# Substitutions in a nanobody against a family 2 glycosyltransferase

The target is a glycosyltransferase family 2 protein from Bacillota, possibly a single domain of it.

Target sequence: MSKVSIIVPIYKVENFLGRCINSIVNQSYKNLEIILVDDGSPDKCGVMIDEYKKSDSRIISLHKKNGGLSDARNYGMKYVTGEYVFFLDSDDYIELDTIEYLVENIKKTMLT

Starting nanobody: QVQLVEYGGGSVQAGGYLRLSCVASGSTSPPYIMGWYRQAPGKERELVASILDDGTIDYADSVKGRFTISRDNAKNTVYLQMNSLKPEDTAVYYCAAVLSLGSINLYWGQGTQVTVSS

Structure prediction before any mutation:
């Protein structure tokens, strides 16, 4: 089973972050590497991702000086060990079967 | 189907330089991220440098000031200029590309050997 690394850049989204992370943790596709990148958030986000790490061993919580969305995504790439990478904005969420669907589709196109 | 092909690896003496290039063939638009990773024998793969389509760049601390990444979006090509090479830079260098944000596409090249002798 291929590993999918999910990178979530995080800045000032304490009211949305729980929904985002829970949508990843509860994915039907289980072989995930969950890379949460705190981009120097001034709110509770930094503490929140450290707490989520305690409850799911697939989570890597990272803290960096604020540098913006692209910088945070790029920072997450340093920690990727998966065969695939997915970027999810921290104020968004995904359907429970999203990653499974995407993996199935990429495997179909690779056979052509 | 996107394929990544690396060029420019080889052997040099410490203090020398090499320039790597990687062409992303089969892509109709510039990849969102292109970059270089390396893996020395018995070590984990590490990011060397990455560059986004908006020009955002990051480097591993071990190569800052010595390596320069750049890209040519018209050619779907990423370059790594490696100056002041050290024996510690000896590794297989892999090109990597992320095509877009709405997908899980991550592509790897076959790798090119860089050997730096003291």
């Amino acid at each position: 089973m291929s590993k999918v690394s999910i990178i979530v850049p995080i800045y000032k989204v304490e009211n949305f972050l729980g929904r985002c992370i829970n949508s990843i943790v509860n994915q039907s596709y289980k072989n995930l590497e969950i890379i949460l990148v705190d981009d120097g958030s001034p709110d509770k986000c930094g503490v929140m991702i450290d707490e989520y790490k305690k409850s799911d061993s697939r989570i890597i919580s990272l803290h960096k000086k604020n540098g913006g969305l692209s910088d945070a995504r790029n920072y997450g790439m340093k920690y990727v060990t998966g065969e695939y990478v997915f970027f999810l904005d921290s104020d968004d969420y995904i359907e429970l079967d999203t990653i499974e669907y995407l993996v199935e589709n990429i495997k179909k196109t690779m056979l052509t | 189907q996107v394929q990544l092909v690396e060029y420019g690896g080889g052997s040099v003496q410490a203090g020398g330089y090499l320039r790597l290039s990687c062409v992303a063939s089969g892509s109709t638009s510039p990849p969102y991220i292109m970059g270089w990773y390396r893996q020395a024998p018995g070590k984990e793969r590490e990011l060397v440098a990455s560059i986004l389509d908006d020009g955002t760049i990051d480097y591993a601390d071990s190569v800052k000031g010595r390596f320069t990444i750049s890209r040519d979006n018209a050619k779907n090509t990423v370059y790594l200029q490696m100056n002041s090479l050290k024996p510690e830079d000896t590794a297989v260098y892999y090109c990597a590309a992320v095509l877009s944000l709405g997908s899980i596409n991550l592509y790897w090249g076959q790798g090119t050997q860089v050997t730096v002798s003291s």

The site has a helical part, including Ser70, Arg73, Asn74, Met77 and Lys78, and a strand running from Tyr84 to Phe87, with helical Leu102, Val103 and Ile106 nearby. The nanobody's CDR2 and framework meet the helical part, CDR1 reaches Arg73, Met77 and Phe87, and CDR3 lies along the strand.

All structures and outcomes here are computed predictions, not experimental findings. Numbering is sequential along each chain and follows no antibody scheme. Each step modifies the running best, initially the starting nanobody, and is compared with it.

## I33P

I33P in CDR1 ranks far worse. The binder's Ile33 rests against target Met77 and Phe87, and with proline there the complex has no reliable predicted arrangement. Proline restricts the backbone and lacks an amide hydrogen, so it may distort the loop.

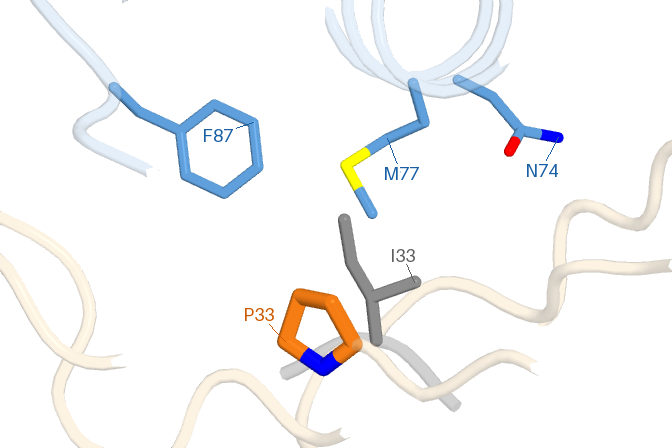
I33P with target Asn74, Met77 and Phe87, showing the old side chain in gray, the new one in orange and target residues in blue. Dashes in these pictures mark polar contacts in a single prediction; some don't hold up in repeat predictions, and the text doesn't count them.

## Y32D

With Y32D, also in CDR1, the design ranks worse. The binder's Tyr32 hydrogen-bonds to target Arg73 and lies against both it and Phe87. Aspartate could in principle pair with arginine, but holds no lasting contact here, probably because it is too short and polar to replace the ring.

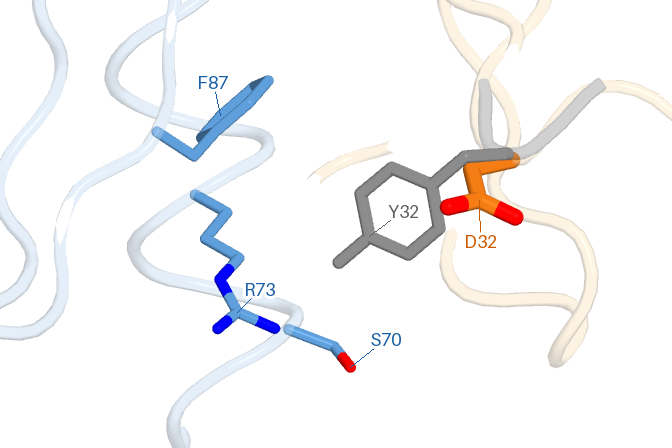
Y32D beside target Ser70, Arg73 and Phe87.

## L52F

The CDR2 substitution L52F ranks far worse. Leucine sits against target Ser70 and Asn74, whereas the phenylalanine variant cannot be placed on the target with confidence. A rigid ring may be too bulky this close to the helix.

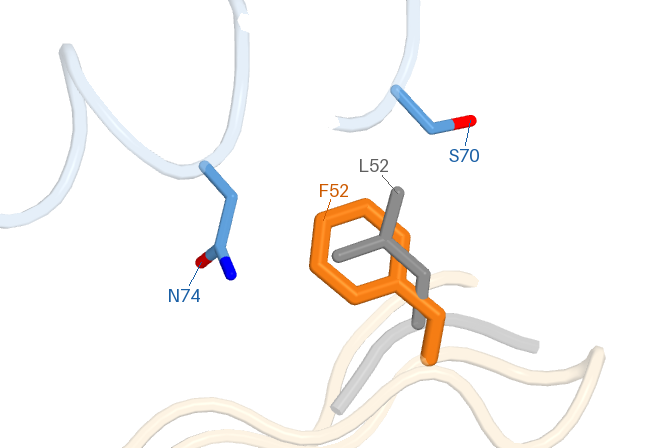
L52F near target Ser70 and Asn74.

## L106Y

L106Y in CDR3 ranks worse. Tyrosine retains leucine's contacts with target Glu83, Tyr84 and Val85 and adds Met77 and Val80. The contacts do not explain the decline: touching more of the target need not mean fitting it better.

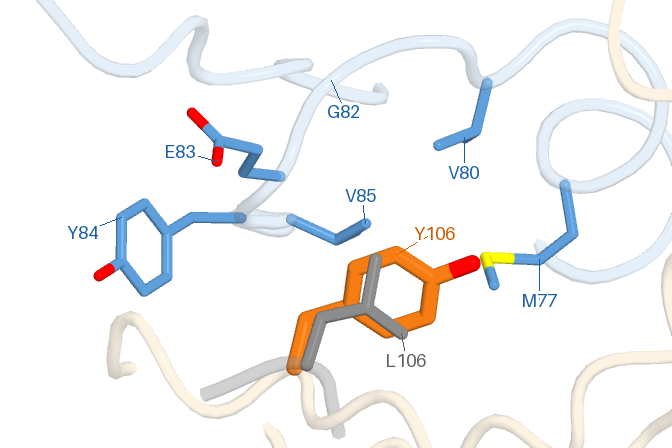
L106Y among target Met77, Val80, Gly82 and Glu83 to Val85.

## L52E/D54E

Together, L52E/D54E in CDR2 rank worse. The binder's Glu52 hydrogen-bonds to target Ser70 but gives up leucine's packing, while Glu54 loses the Ser70 bond that aspartate made. The binder's Tyr32 also loses its bond to target Arg73. The cost cannot be assigned to either substitution alone.

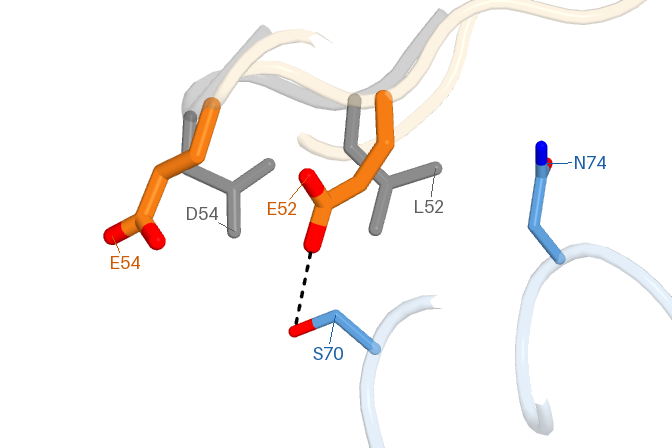
L52E/D54E with target Ser70 and Asn74.

## I33M

I33M in CDR1 ranks about the same and is not kept. Methionine still meets target Met77 but no longer Phe87, and the binder's Tyr32 lets go of target Arg73. A flexible hydrophobic chain seems an adequate replacement for isoleucine despite these losses.

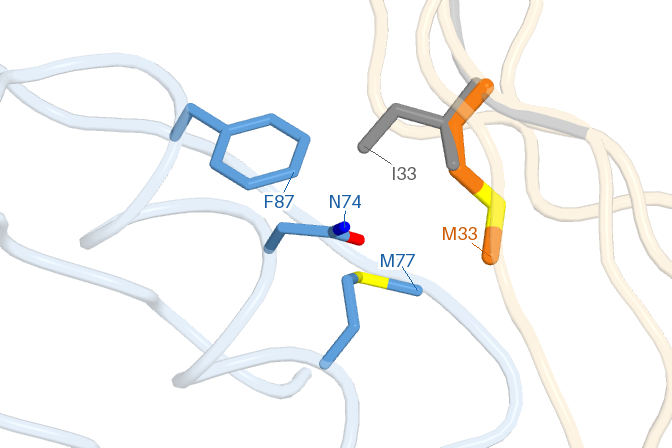
I33M with target Asn74, Met77 and Phe87.

## Y32R

The design ranks worse with Y32R in CDR1. Arginine keeps none of tyrosine's contacts with target Arg73 and Phe87. Repulsion from Arg73 is possible, but since aspartate also ranks worse, loss of the ring is the simpler inference.

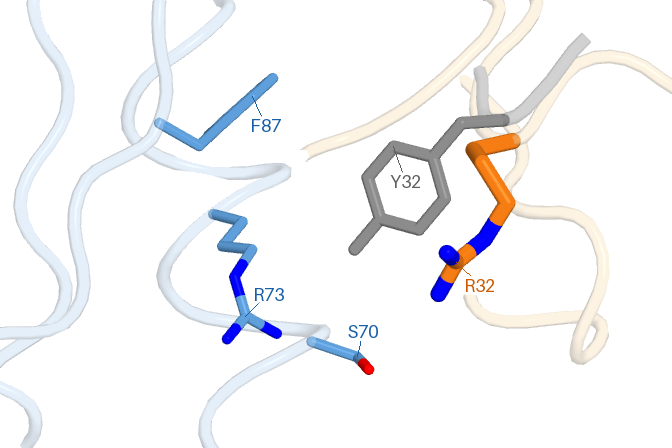
Y32R beside target Ser70, Arg73 and Phe87.

## G102P

G102P in CDR3 ranks worse. Glycine has no persistent target contact, while proline reaches target Phe86, and the binder's Val98 and Ile104 pick up target Phe87 and Val4 respectively. These gains do not account for the result; the loop may need a backbone shape that proline disfavors.

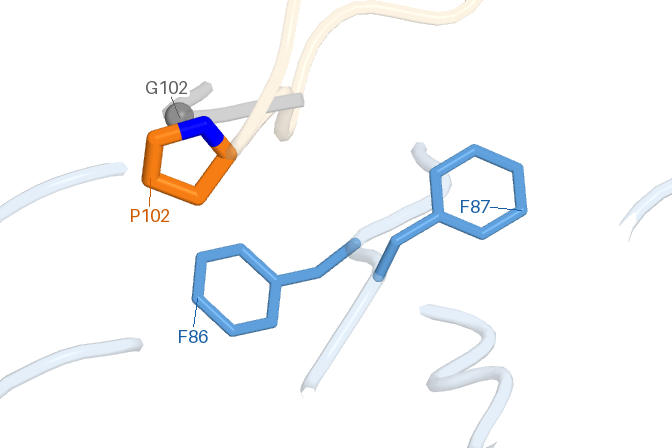
G102P next to target Phe86 and Phe87.

## D54E/L101P

Combining D54E in CDR2 with L101P in CDR3 leaves the ranking about the same, and neither is carried forward. This time the binder's Glu54 preserves the hydrogen bond to target Ser70. Proline only grazes target Arg73 and Phe87, where leucine makes firm contact, so that packing appears dispensable in this combination.

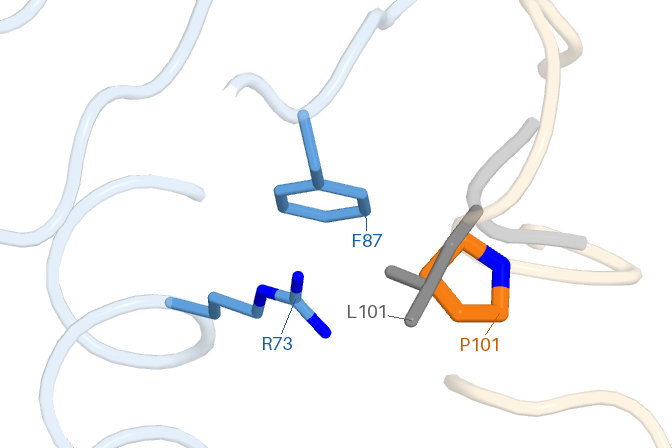
L101P with target Arg73 and Phe87.

## L52Q/T56L

The CDR2 pair L52Q/T56L ranks worse. Glutamine keeps leucine's contacts with target Ser70 and Asn74 and adds a hydrogen bond to the Ser70 backbone, while the binder's Leu56 extends from Ser70 to Asp71. However, the binder's Asp54 loses its Ser70 bond and Ile33 leaves target Phe87. The longer side chains may jointly crowd this area.

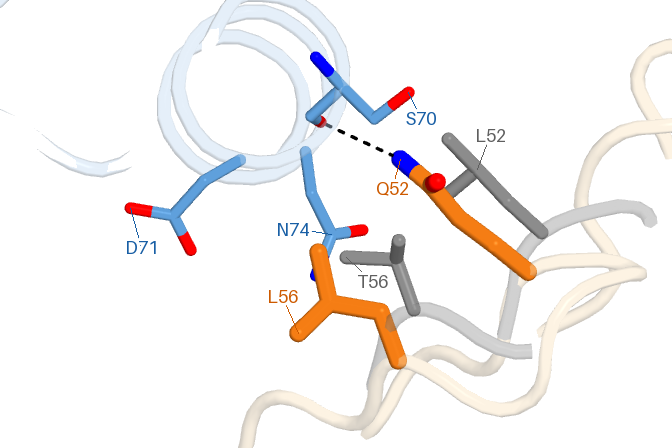
L52Q/T56L near target Ser70, Asp71 and Asn74.

## I104V

I104V in CDR3 ranks better and becomes the running best. Valine, one carbon smaller, keeps isoleucine's hydrophobic contacts with target Phe86, Leu102, Val103 and Ile106. It drops the Tyr84 contact and the backbone hydrogen bond with Val85. Those losses do not explain an improvement, but the smaller side chain may settle more easily into this patch.

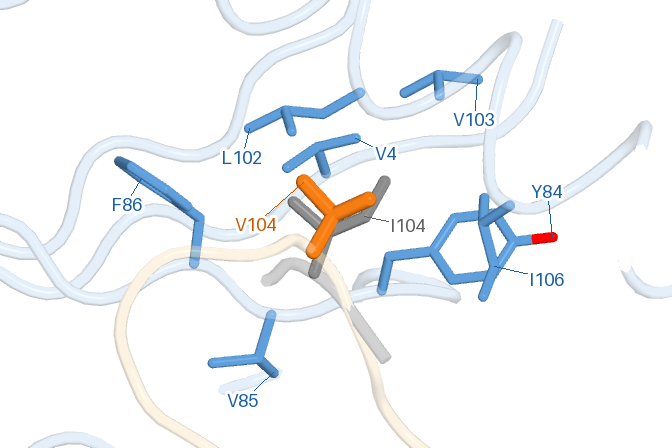
I104V among target Val4, Tyr84 to Phe86, Leu102, Val103 and Ile106.

## L52T

L52T in CDR2 ranks better, joining I104V in the running best. Threonine gives up leucine's contact with target Ser70 but stays against Asn74, and the binder's Ser50 and Thr56 each gain a backbone-mediated hydrogen bond to Asn74. A compact residue plausibly lets CDR2 approach the helix more closely, consistent with the poorer showing of designs carrying phenylalanine, glutamate or glutamine here.

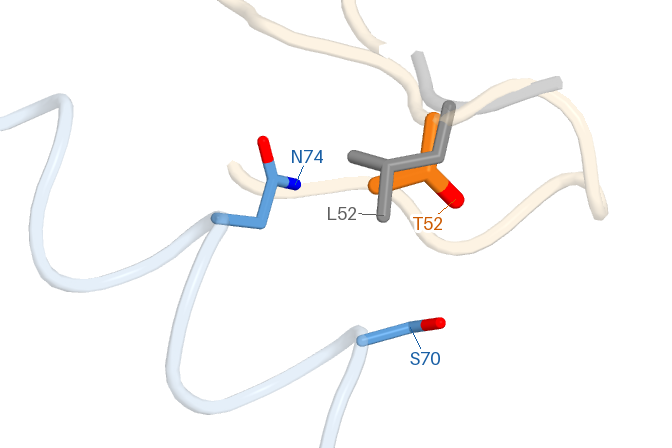
L52T beside target Ser70 and Asn74.

## G102M/N105I

With G102M/N105I in CDR3, the design ranks worse. Glycine skims target Phe86, Phe87 and Leu102, and methionine finds no stable partner. Isoleucine touches target Ile106, but the backbone hydrogen bond with target Val85, made by the binder's Asn105 in the running best, passes to its Val104. The binder also loses packing against target Glu83 and Leu102. This suggests a shifted loop, which either substitution could cause.

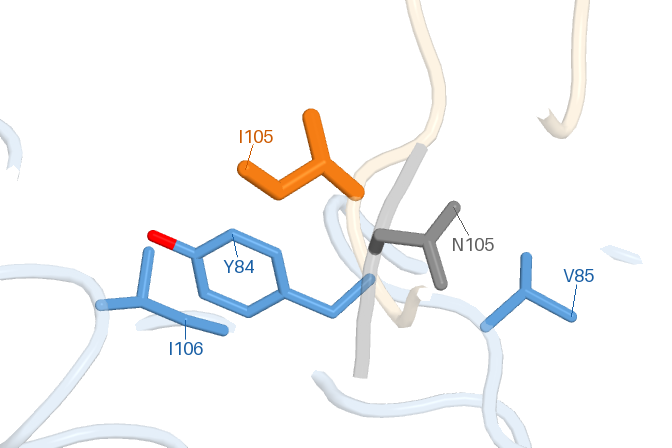
N105I with target Tyr84, Val85 and Ile106.

## Y32F/Y59F

Y32F/Y59F, removing hydroxyls in CDR1 and CDR2, ranks about the same and is not adopted. The binder's Phe32 loses the hydrogen bond to target Arg73 but lies against Arg73 and Phe87. Position 59, previously in marginal contact with target Lys78, now hydrogen-bonds to it through the backbone. At position 32, the ring appears to matter more than the hydroxyl.

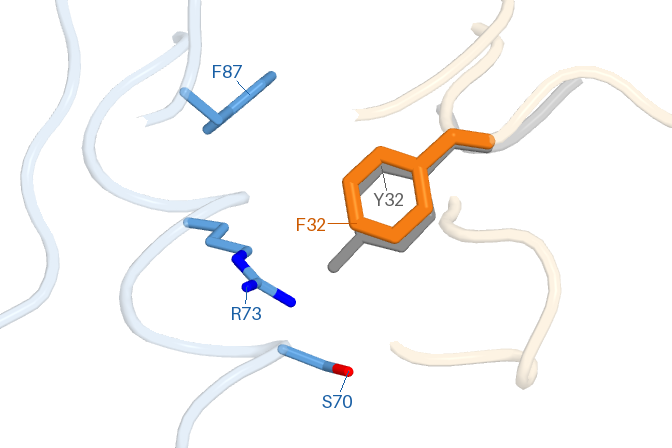
Y32F with target Ser70, Arg73 and Phe87.

## V104Q

V104Q in CDR3 ranks far worse. Glutamine still touches target Phe86 and hydrogen-bonds to the backbones of Val85 and Phe87, but abandons Leu102, Val103 and Ile106. The binder's Asn105 loses its own Val85 bond. The new polar interactions apparently cannot compensate for leaving the hydrophobic patch uncovered.

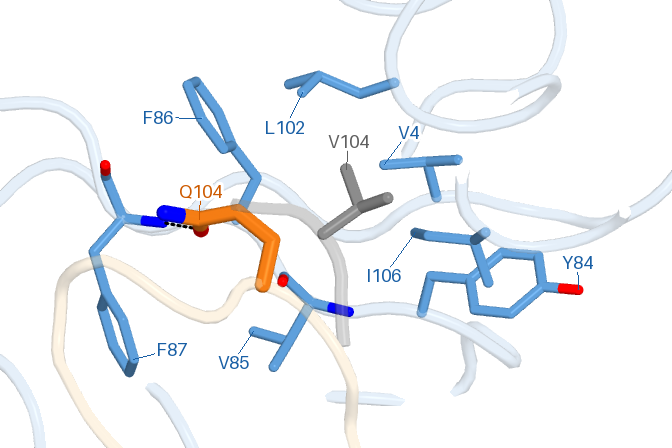
V104Q among target Val4, Tyr84 to Phe87, Leu102 and Ile106.

## L101S

The design ranks far worse with L101S in CDR3. Serine makes only glancing contact with target Arg73 and Phe87, which leucine covers. Proline touches them just as lightly without a penalty, albeit alongside D54E in an earlier design, so lost contact is not the whole explanation. Nonpolar character or loop shape may be what serine fails to preserve.

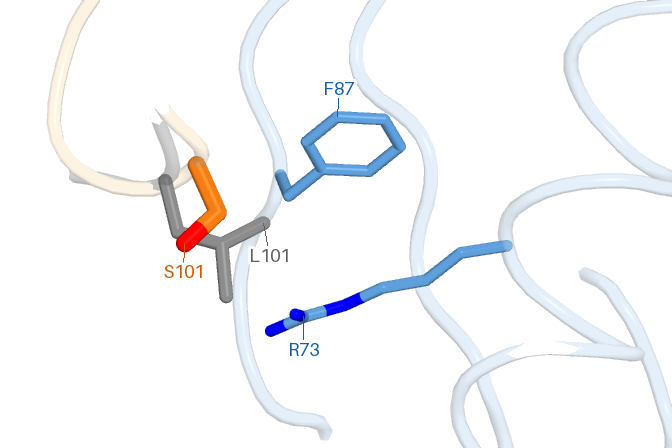
L101S near target Arg73 and Phe87.

## D58V/S103T

D58V in CDR2 with S103T in CDR3 ranks better, and both enter the running best. Valine trades aspartate's salt bridge with target Lys78 for packing against Lys78 and Asn74. The binder's Thr103, like serine, only brushes target Val85, Phe86 and Leu102. An exposed salt bridge can be worth little, and valine suits lysine's hydrocarbon stem, but neither substitution is tested alone, so the gain belongs to the pair.

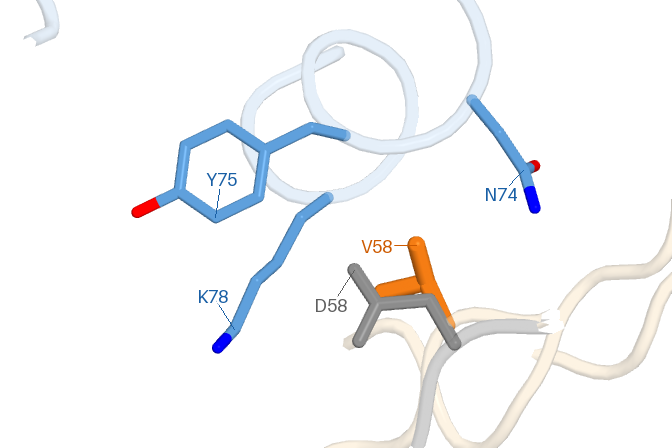
D58V with target Asn74, Tyr75 and Lys78.

## I51Q

I51Q in CDR2 makes no appreciable difference to the ranking and is left out. Both side chains have only slight contact with target Asn74, suggesting that this position contributes little directly.

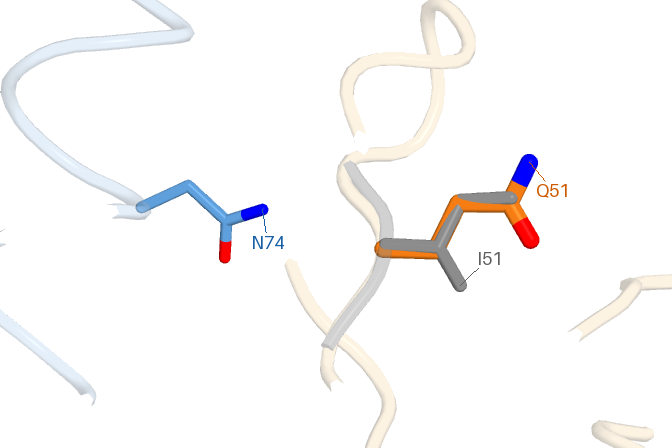
I51Q near target Asn74.

## N105K/L106Y

N105K/L106Y in CDR3 ranks far worse. Lysine touches target Ile106, and the backbone bond with target Val85 again moves from binder position 105 to Val104. Tyrosine keeps Val85 and reaches target Met77 but loses Glu83 and Tyr84, while the binder's Val98 leaves Met77. L106Y alone ranks worse in an earlier design, so it may contribute, though lysine's share is unresolved.

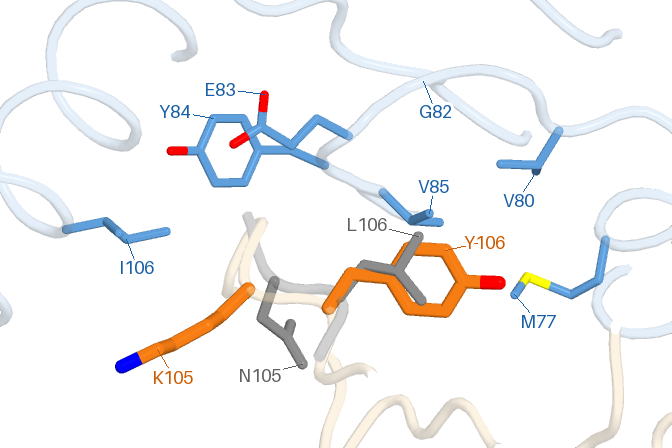
N105K/L106Y among target Met77, Val80, Gly82, Glu83 to Val85 and Ile106.

## The final design and what the target favors

The best design overall carries L52T/D58V/S103T/I104V. It ranks far better than the starting nanobody, and its interface is predicted with confidence.

Final sequence: QVQLVEYGGGSVQAGGYLRLSCVASGSTSPPYIMGWYRQAPGKERELVASITDDGTIVYADSVKGRFTISRDNAKNTVYLQMNSLKPEDTAVYYCAAVLSLGTVNLYWGQGTQVTVSS

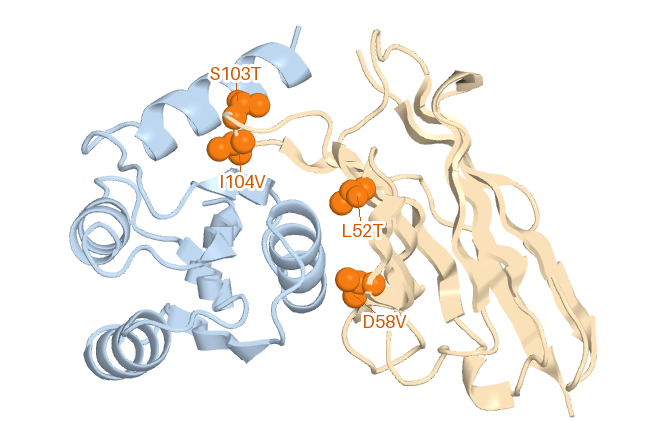
The final complex, with the target in pale blue, the binder in pale orange and side chains that differ from the start as orange spheres.

Along the target's helical part, the predictions favor a compact CDR2. The binder's Thr52 fits against target Asn74, with Ser50 and Thr56 hydrogen-bonding to that residue and Asp54 to Ser70. Valine at binder position 58, favored together with Thr103, shows that target Lys78 does not require an acidic partner. The framework's Tyr37 and Leu47 also meet target Met77 and Lys78, although neither is varied.

Around target Arg73, Met77 and Phe87, the predictions favor an aromatic ring at binder position 32, isoleucine or methionine at 33, and a nonpolar residue such as leucine at 101. For the hydrophobic patch around target Phe86 and Leu102, they prefer valine at binder position 104. The binder's Asn105, which pairs with the backbone of target Val85, is worth retaining, as are its Gly102 and Leu106.

The predictions disfavor charge at binder position 32, proline at 33 or 102, bulk at 52, tyrosine at 106, serine at 101 and glutamine at 104. Added contacts often accompany a worse ranking here, and side chains that fit the available space and its chemistry are the better guide.